# Reading a minibinder interface, swap by swap

A leucine sits in a loop, close to two tyrosines and beside a stretch of beta strands. This is our site on the target, a peptidase inhibitor family I36 protein from Streptomyces.

The target sequence: MASPENARPRWKTRLAPLGVAAAAVLSMTGAQPAAADTQGSTCPYPYVCFYNSLDYYGTYFQRYRDVTSTYQSVPARSGYLTVVNTRNDDVAYVRYIFNGQTQVQCMRPGTSFGVTNGRATGIRISSSSTC

The starting binder, a helical 79-residue miniprotein: MTEEERRAIKNWAEILLEILEANIRGEQVSLEVMKKYHKAYANPVVKSYAERKLGPDLHSMPDEELARRLKEILKELDQ

Backbone model:
Amino acid sequence: MASPENARPRWKTRLAPLGVAAAAVLSMTGAQPAAADTQGSTCPYPYVCFYNSLDYYGTYFQRYRDVTSTYQSVPARSGYLTVVNTRNDDVAYVRYIFNGQTQVQCMRPGTSFGVTNGRATGIRISSSSTC
Amino acid sequence: MTEEERRAIKNWAEILLEILEANIRGEQVSLEVMKKYHKAYANPVVKSYAERKLGPDLHSMPDEELARRLKEILKELDQ
Repeated sequence: MASPENARPRWKTRLAPLGVAAAAVLSMTGAQPAAADTQGSTCPYPYVCFYNSLDYYGTYFQRYRDVTSTYQSVPARSGYLTVVNTRNDDVAYVRYIFNGQTQVQCMRPGTSFGVTNGRATGIRISSSSTC
Repeated sequence: MTEEERRAIKNWAEILLEILEANIRGEQVSLEVMKKYHKAYANPVVKSYAERKLGPDLHSMPDEELARRLKEILKELDQ
């Protein structure tokens, strides 16, 4: 009545080999590279990624990581707009057109938003962590 | 369907509905919710059910239509 022999150790890497910064290891570890395991998230940290669908499992059409004082241009795409902000401490201002009017979404760190028939025109990542 | 399977399917539908309703309201969704969705949908029982009920391209469906379909599914699962 015992069968503990089948534990398939499927984890990318032995965190133990990183004992170099034990305190740092403990403080950041458990947080596995969730991005590496995301079976549907393709946006790598620390990017802001733009998708032409709800599908955050698919391929983004553009990504950005630089903090800038002015808006960077986003290639035009019609249809569905999804934006993912993977940053931990920076907001991202997304400028887009919806119903013929310019809108700005201030995206908090660690969020996404989606809008049918939104067309992104600009992105500006700020060093501020709050909108 | 087992109770375990029913709970997994219900969990998936509830998370996706949360995402869709936030999108419809123009609101942001935390990436933690997004990660929970991916984990829920990775379950083979859930994925098979979702594709059978809604089709393999369910994530391309307009948000309002998909939300309506998910509400119907949740009602059936409470049966």

Every structure and every rise or fall in binding here is computed, and none has been checked by measurement. Each round is compared with the reference, the best design so far. Residues belong to the binder unless identified as the target's.

## Round 1: W12F/Y37L/H59G

Problem: W12 in helix 1 and Y37 in helix 2 make no lasting target contact, while loop residue H59 grazes target L54. Keep or toss W12F/Y37L/H59G?

Solution: Toss; predicted binding worsens, and no reliable pose emerges. Smaller side chains may weaken the binder's own packing, but no single swap can be blamed.

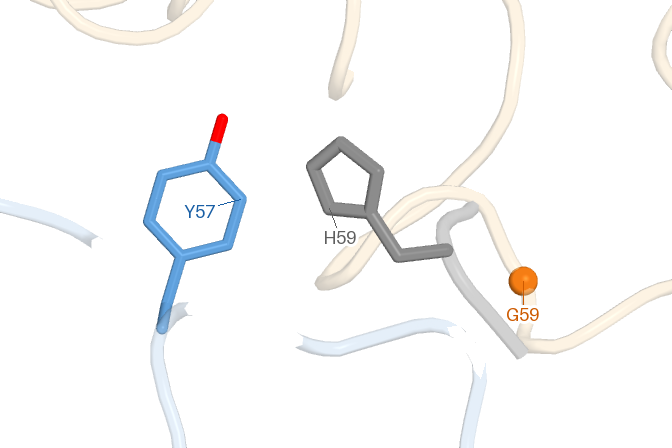
H59G is overlaid on the reference pose near target Y57, with the old side chain gray, the new residue orange and the target blue. The close-ups each come from a single predicted structure, whose polar contacts are dashed; the text counts only contacts that most of the models share.

## Round 2: Q28P

Problem: Loop residue Q28 hydrogen-bonds to the target's C106 and R108 backbone and to its T111, and rests against target M107 and T111. Should Q28P count as a gain of binding?

Solution: No, it is predicted to lose binding, and its placement is uncertain. Proline's side chain cannot hydrogen-bond, which probably costs the loop an anchor.

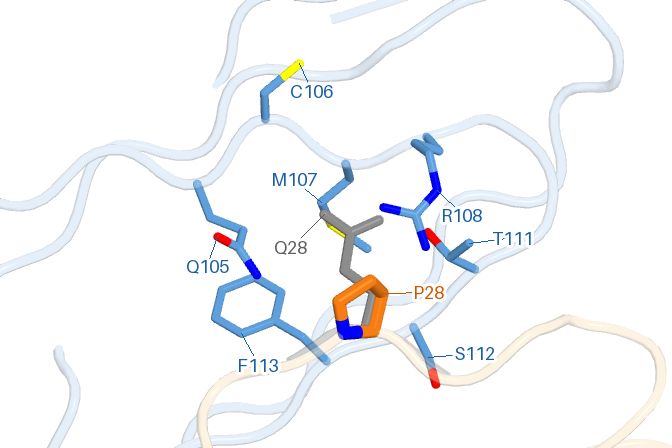
Q28P is overlaid on the reference pose beside target C106, M107, R108 and T111.

## Round 3: Q28I

Problem: Isoleucine offers a branched hydrocarbon where Q28 meets target M107 and T111. Does Q28I compromise binding?

Solution: Yes, modelled binding is compromised, with no dependable pose. Hydrophobic surface apparently cannot replace the amide's hydrogen bonds.

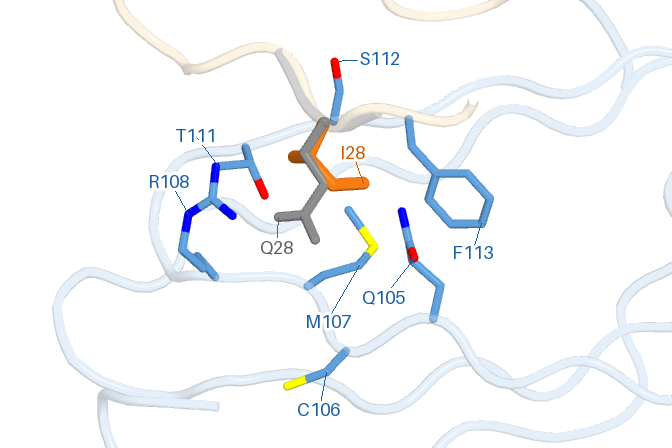
Q28I is overlaid on the reference pose beside target C106, M107, R108 and T111.

## Round 4: L20F/S30F/L31H

Problem: L20 in helix 1 brushes target L54, and loop residue S30 skims target G110 and T111. L31 in helix 2 nestles against target V84, G110 and T111, sharing a backbone hydrogen bond with that glycine. Does L20F/S30F/L31H hold on more tightly?

Solution: Seemingly not; its predicted grip loosens greatly, and the pose is unresolved. Polar histidine may suit the leucine's niche poorly, or either phenylalanine may crowd its neighbours.

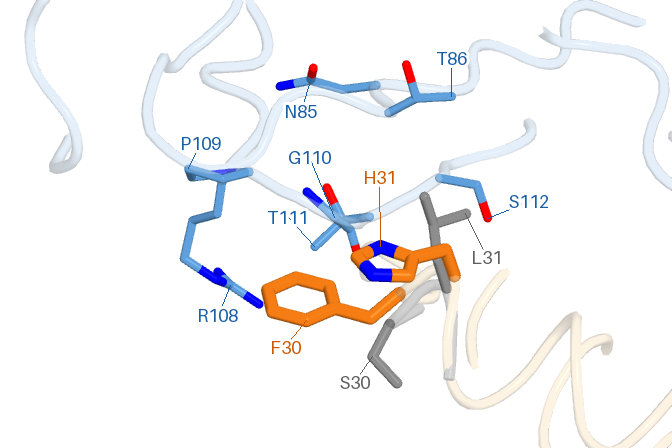
L31H and S30F are overlaid on the reference pose near target T86, G110 and T111.

## Round 5: Q28Y

Problem: Tyrosine puts a ring and hydroxyl where Q28 bonds to the target's C106 and R108 backbone. Keep or toss Q28Y?

Solution: Toss; computed binding worsens, without a trustworthy pose. Three different replacements now suggest that glutamine's particular reach and bonding pattern matter.

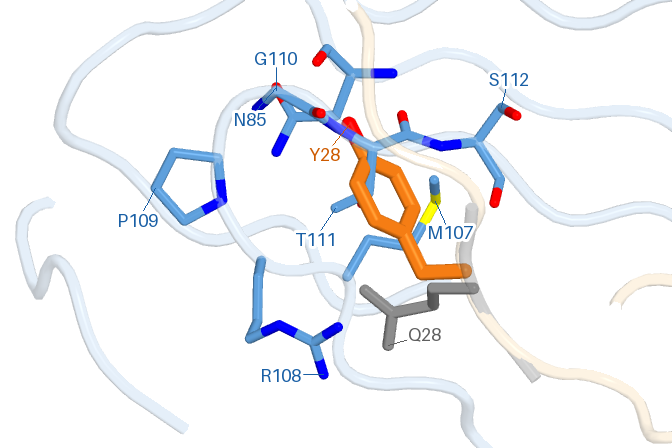
Q28Y is overlaid on the reference pose near target M107, R108 and T111.

## Round 6: R69K

Problem: R69 in helix 4 has no persistent target contact, and lysine preserves its charge. Is R69K a gain-of-binding variant?

Solution: No, it loses predicted binding and cannot be placed reliably. The contacts do not explain why.

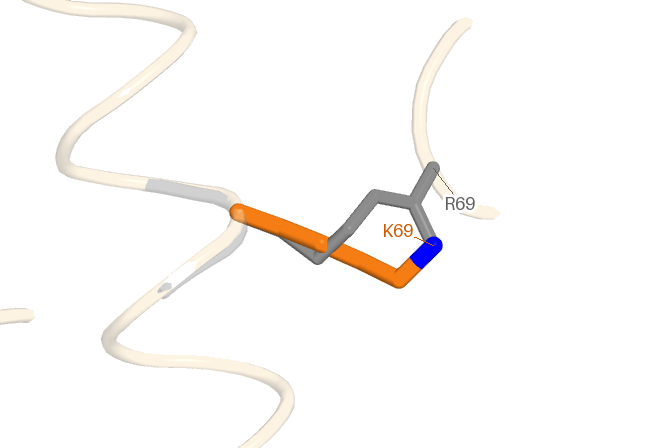
R69K is overlaid on the reference pose, with no target residue close enough to draw.

## Round 7: L20V

Problem: L20 in helix 1 only brushes target L54, and valine is one carbon smaller. Does L20V compromise binding?

Solution: It doesn't; predicted binding strengthens greatly, and this becomes the reference. V20 still only brushes target L54, but the pose shifts. L31 gains packing against target Y56 and S112, and H59 forms a backbone-to-backbone hydrogen bond with target L54. The smaller side chain may let the whole binder settle more snugly.

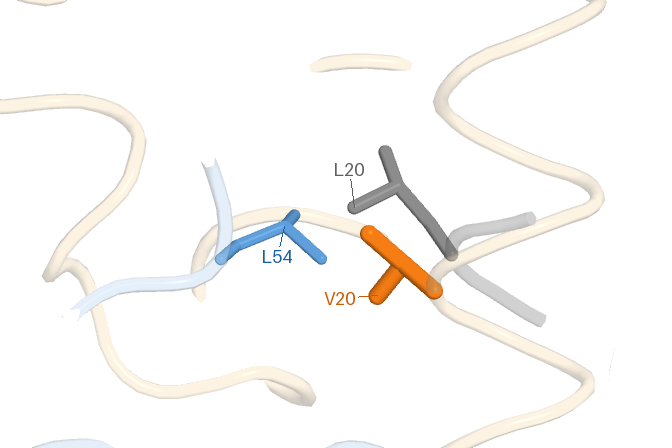
L20V is shown beside target L54.

## Round 8: D63S

Problem: D63 in helix 4 now hydrogen-bonds to target Y80 and T116, leans on that tyrosine, and also bonds to the threonine through its backbone. Does D63S hold on more tightly?

Solution: Seemingly yes, by prediction, so it joins the reference. S63 keeps the hydrogen bonds without the packing. M34 gains contact with target G40, V84 and S112, while L31 loses its packing with target Y56, V84 and T111. A neutral hydroxyl may serve the same partners while shedding water more easily than a carboxylate.

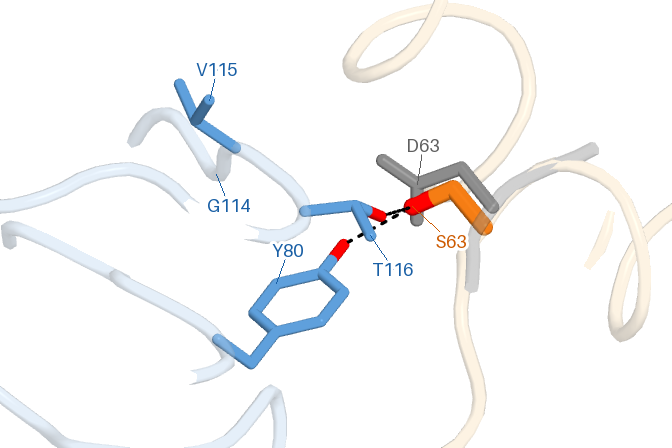
D63S is shown with target Y80, G114, V115 and T116.

## Round 9: Q28P/M34F/H38F

Problem: Q28 bonds to target C106, R108 and T111. In helix 2, M34 lies against target G40, Y56, V84 and S112, and H38 against target Y57. Keep or toss Q28P/M34F/H38F?

Solution: Toss; predicted binding worsens sharply, leaving no credible pose. Q28P hurt on its own earlier and probably contributes, but the phenylalanines' effects cannot be separated.

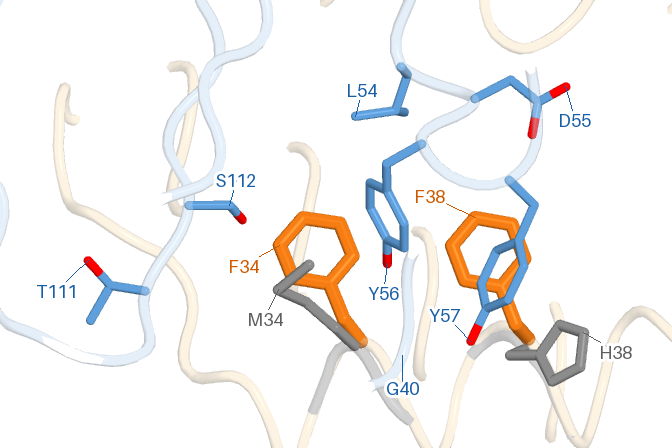
M34F and H38F are overlaid on the reference pose near target G40, Y56, Y57 and S112.

## Round 10: D57A

Problem: Loop residue D57 has no steady partner on the target. Should removing its charge with D57A count as a gain?

Solution: No, the computed effect is about neutral, and the reference stands. A57 also lacks a partner, and K35 loses contact with target Q39. Neither that contact nor the charge seems to matter much.

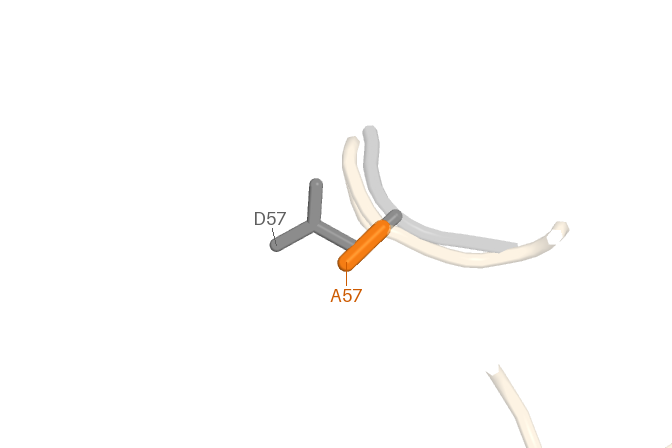
D57A is shown with no target residue close enough to draw.

## Round 11: N23F/K35R/S60Q

Problem: N23 in helix 1 hydrogen-bonds to target Y80 and the backbone of target G114, against which it rests. K35 in helix 2 contacts target Q39 and G40, and loop residue S60 skims target N52, S53 and Y80. Does N23F/K35R/S60Q compromise binding?

Solution: It doesn't; modelled binding strengthens, and all three swaps enter the reference. F23 trades hydrogen bonds for packing across target L54, S112, F113 and G114. R35 grazes target Y56 and Y57, and Q60 rests on target S53. L16 gains target L54 and L31 gains target V84 and T86, while M34 loses target G40 and V84. The ring spanning loop and strand is a plausible cause, though this round cannot assign credit.

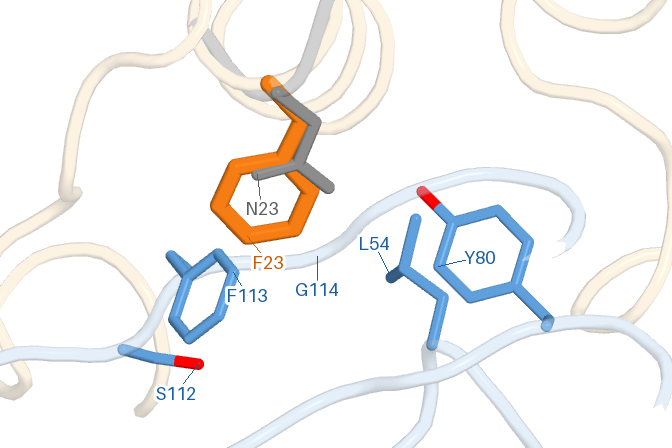
N23F is shown with target L54, Y80, S112, F113 and G114.

## Round 12: H59N

Problem: H59 lies against target L54 and D55, bonded backbone to backbone with the leucine. Does H59N hold on more tightly?

Solution: Seemingly not; its computed grip loosens greatly. N59 gives up those contacts and rests on target S53, which Q60 loses, while Y37 picks up target D55. The histidine ring probably helps position the loop, so a side-chain swap can cost even a backbone bond.

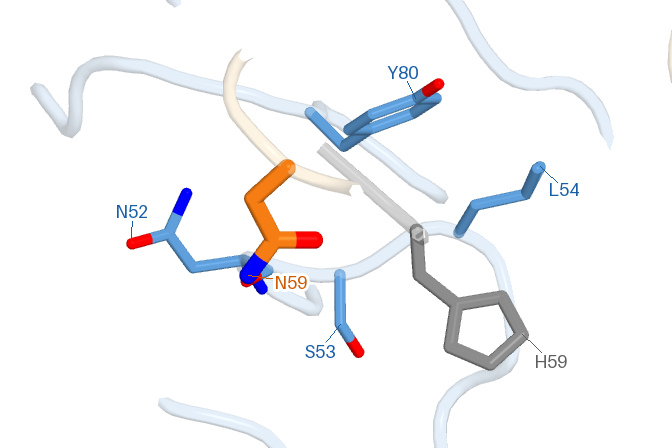
H59N is shown near target N52, S53, L54 and Y80, with the old binder overlaid on the new pose.

## Round 13: E64H

Problem: E64 follows S63 in helix 4 but makes no lasting target contact. Keep or toss E64H?

Solution: Either; predicted binding is essentially unaffected, and the reference keeps E64. H64 finds no steady partner, which likely explains the tolerance.

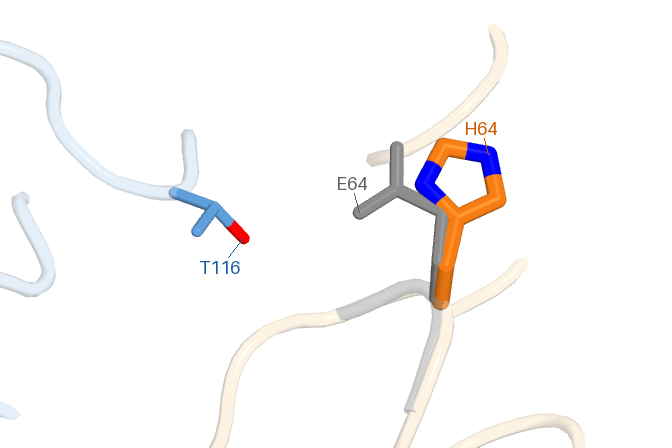
E64H is shown near target T116.

## Round 14: F23I

Problem: F23 covers target L54, S112, F113 and G114. Isoleucine is also hydrophobic, but shorter and branched. Is F23I a gain-of-binding variant?

Solution: No, the predicted loss is large. I23 reaches only target G114, and L16 loses target L54. The ring's breadth appears to matter, which supports a role for F23 in round 11.

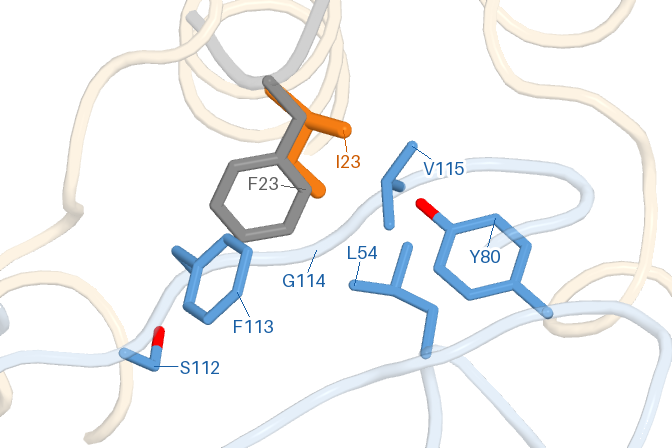
F23I is shown with target L54, S112, F113 and G114.

## Round 15: R35K

Problem: R35 grazes target Y56 and Y57. Does restoring lysine with R35K compromise binding?

Solution: No, modelled binding is about intact, and the reference keeps R35. K35 grazes the same tyrosines, suggesting that K35R added little in round 11.

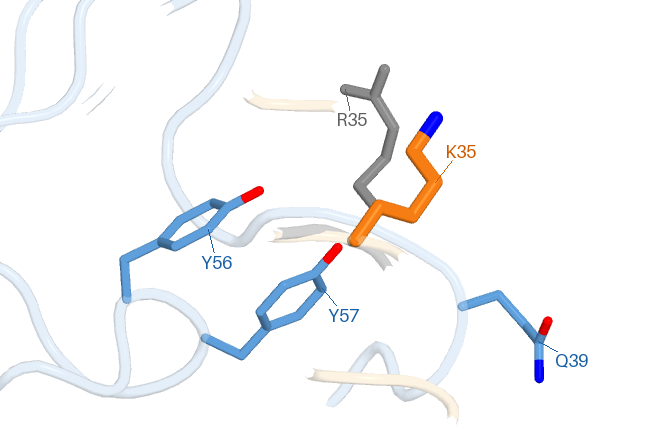
R35K is shown with target Q39, Y56 and Y57.

## Round 16: Q28E/V29K/M34I

Problem: Q28 bonds to target C106, R108 and T111, its loop neighbour V29 pairs backbones with target S112, and M34 contacts target Y56 and S112. Does Q28E/V29K/M34I hold on more tightly?

Solution: Seemingly not; its predicted grip is far looser. E28 gains a salt bridge to target R108 but loses the hydrogen bonds to target C106 and T111 and the packing with target M107. K29 keeps the backbone pairing, and I34 retains only target Y56. F23 exchanges target S112 and F113 for target V115. Glutamate's inability to donate side-chain hydrogen bonds may matter, although any of the swaps could contribute.

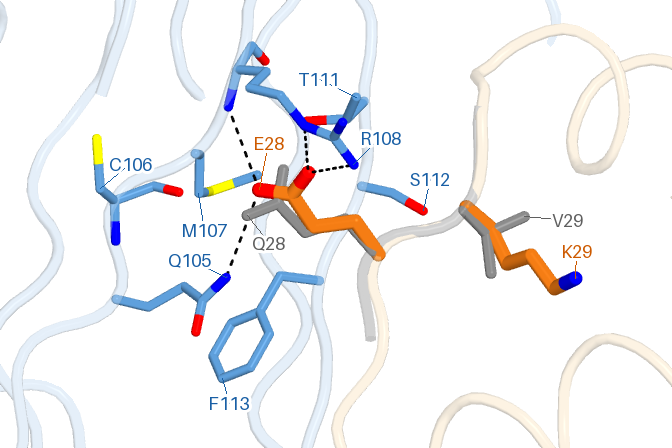
Q28E and V29K are shown with target C106, M107, R108, T111 and S112.

## What does this target want?

The best design carries L20V/N23F/K35R/S60Q/D63S. It is predicted to bind far better than the start, through a confidently modelled interface.

Its sequence: MTEEERRAIKNWAEILLEIVEAFIRGEQVSLEVMRKYHKAYANPVVKSYAERKLGPDLHQMPSEELARRLKEILKELDQ

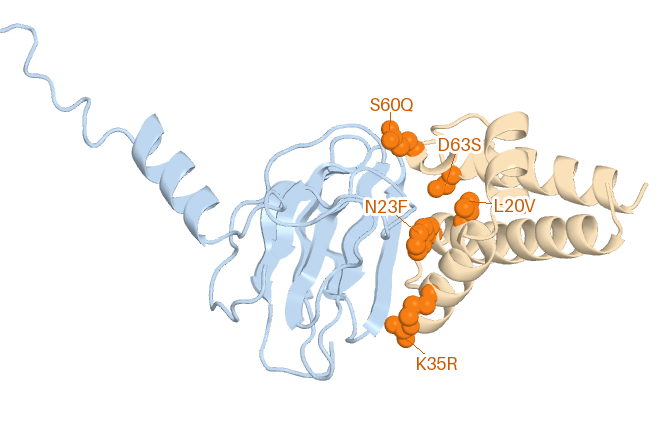
The final complex shows the target in pale blue and the binder in pale orange, with side chains that differ from the start as orange spheres.

Along the target's strands, the predictions favor a glutamine amide at binder position 28 and backbone pairing from V29 and L31. They also favor a small hydroxyl at 63, facing target Y80 and T116.

Around target L54, they favor a broad aromatic ring at 23, compact valine at 20 and histidine at 59, with L16 and I19 adding hydrophobic contact. L31 packs by target V84 and T86, while M34 and H38 meet target Y56 and Y57, though none of these three is tested alone.

The swaps tried at 35, 57 and 64 appear to make little difference. The predictions argue against replacing Q28, shrinking F23 or H59, and assuming that a mild swap outside the interface, such as R69K, is harmless.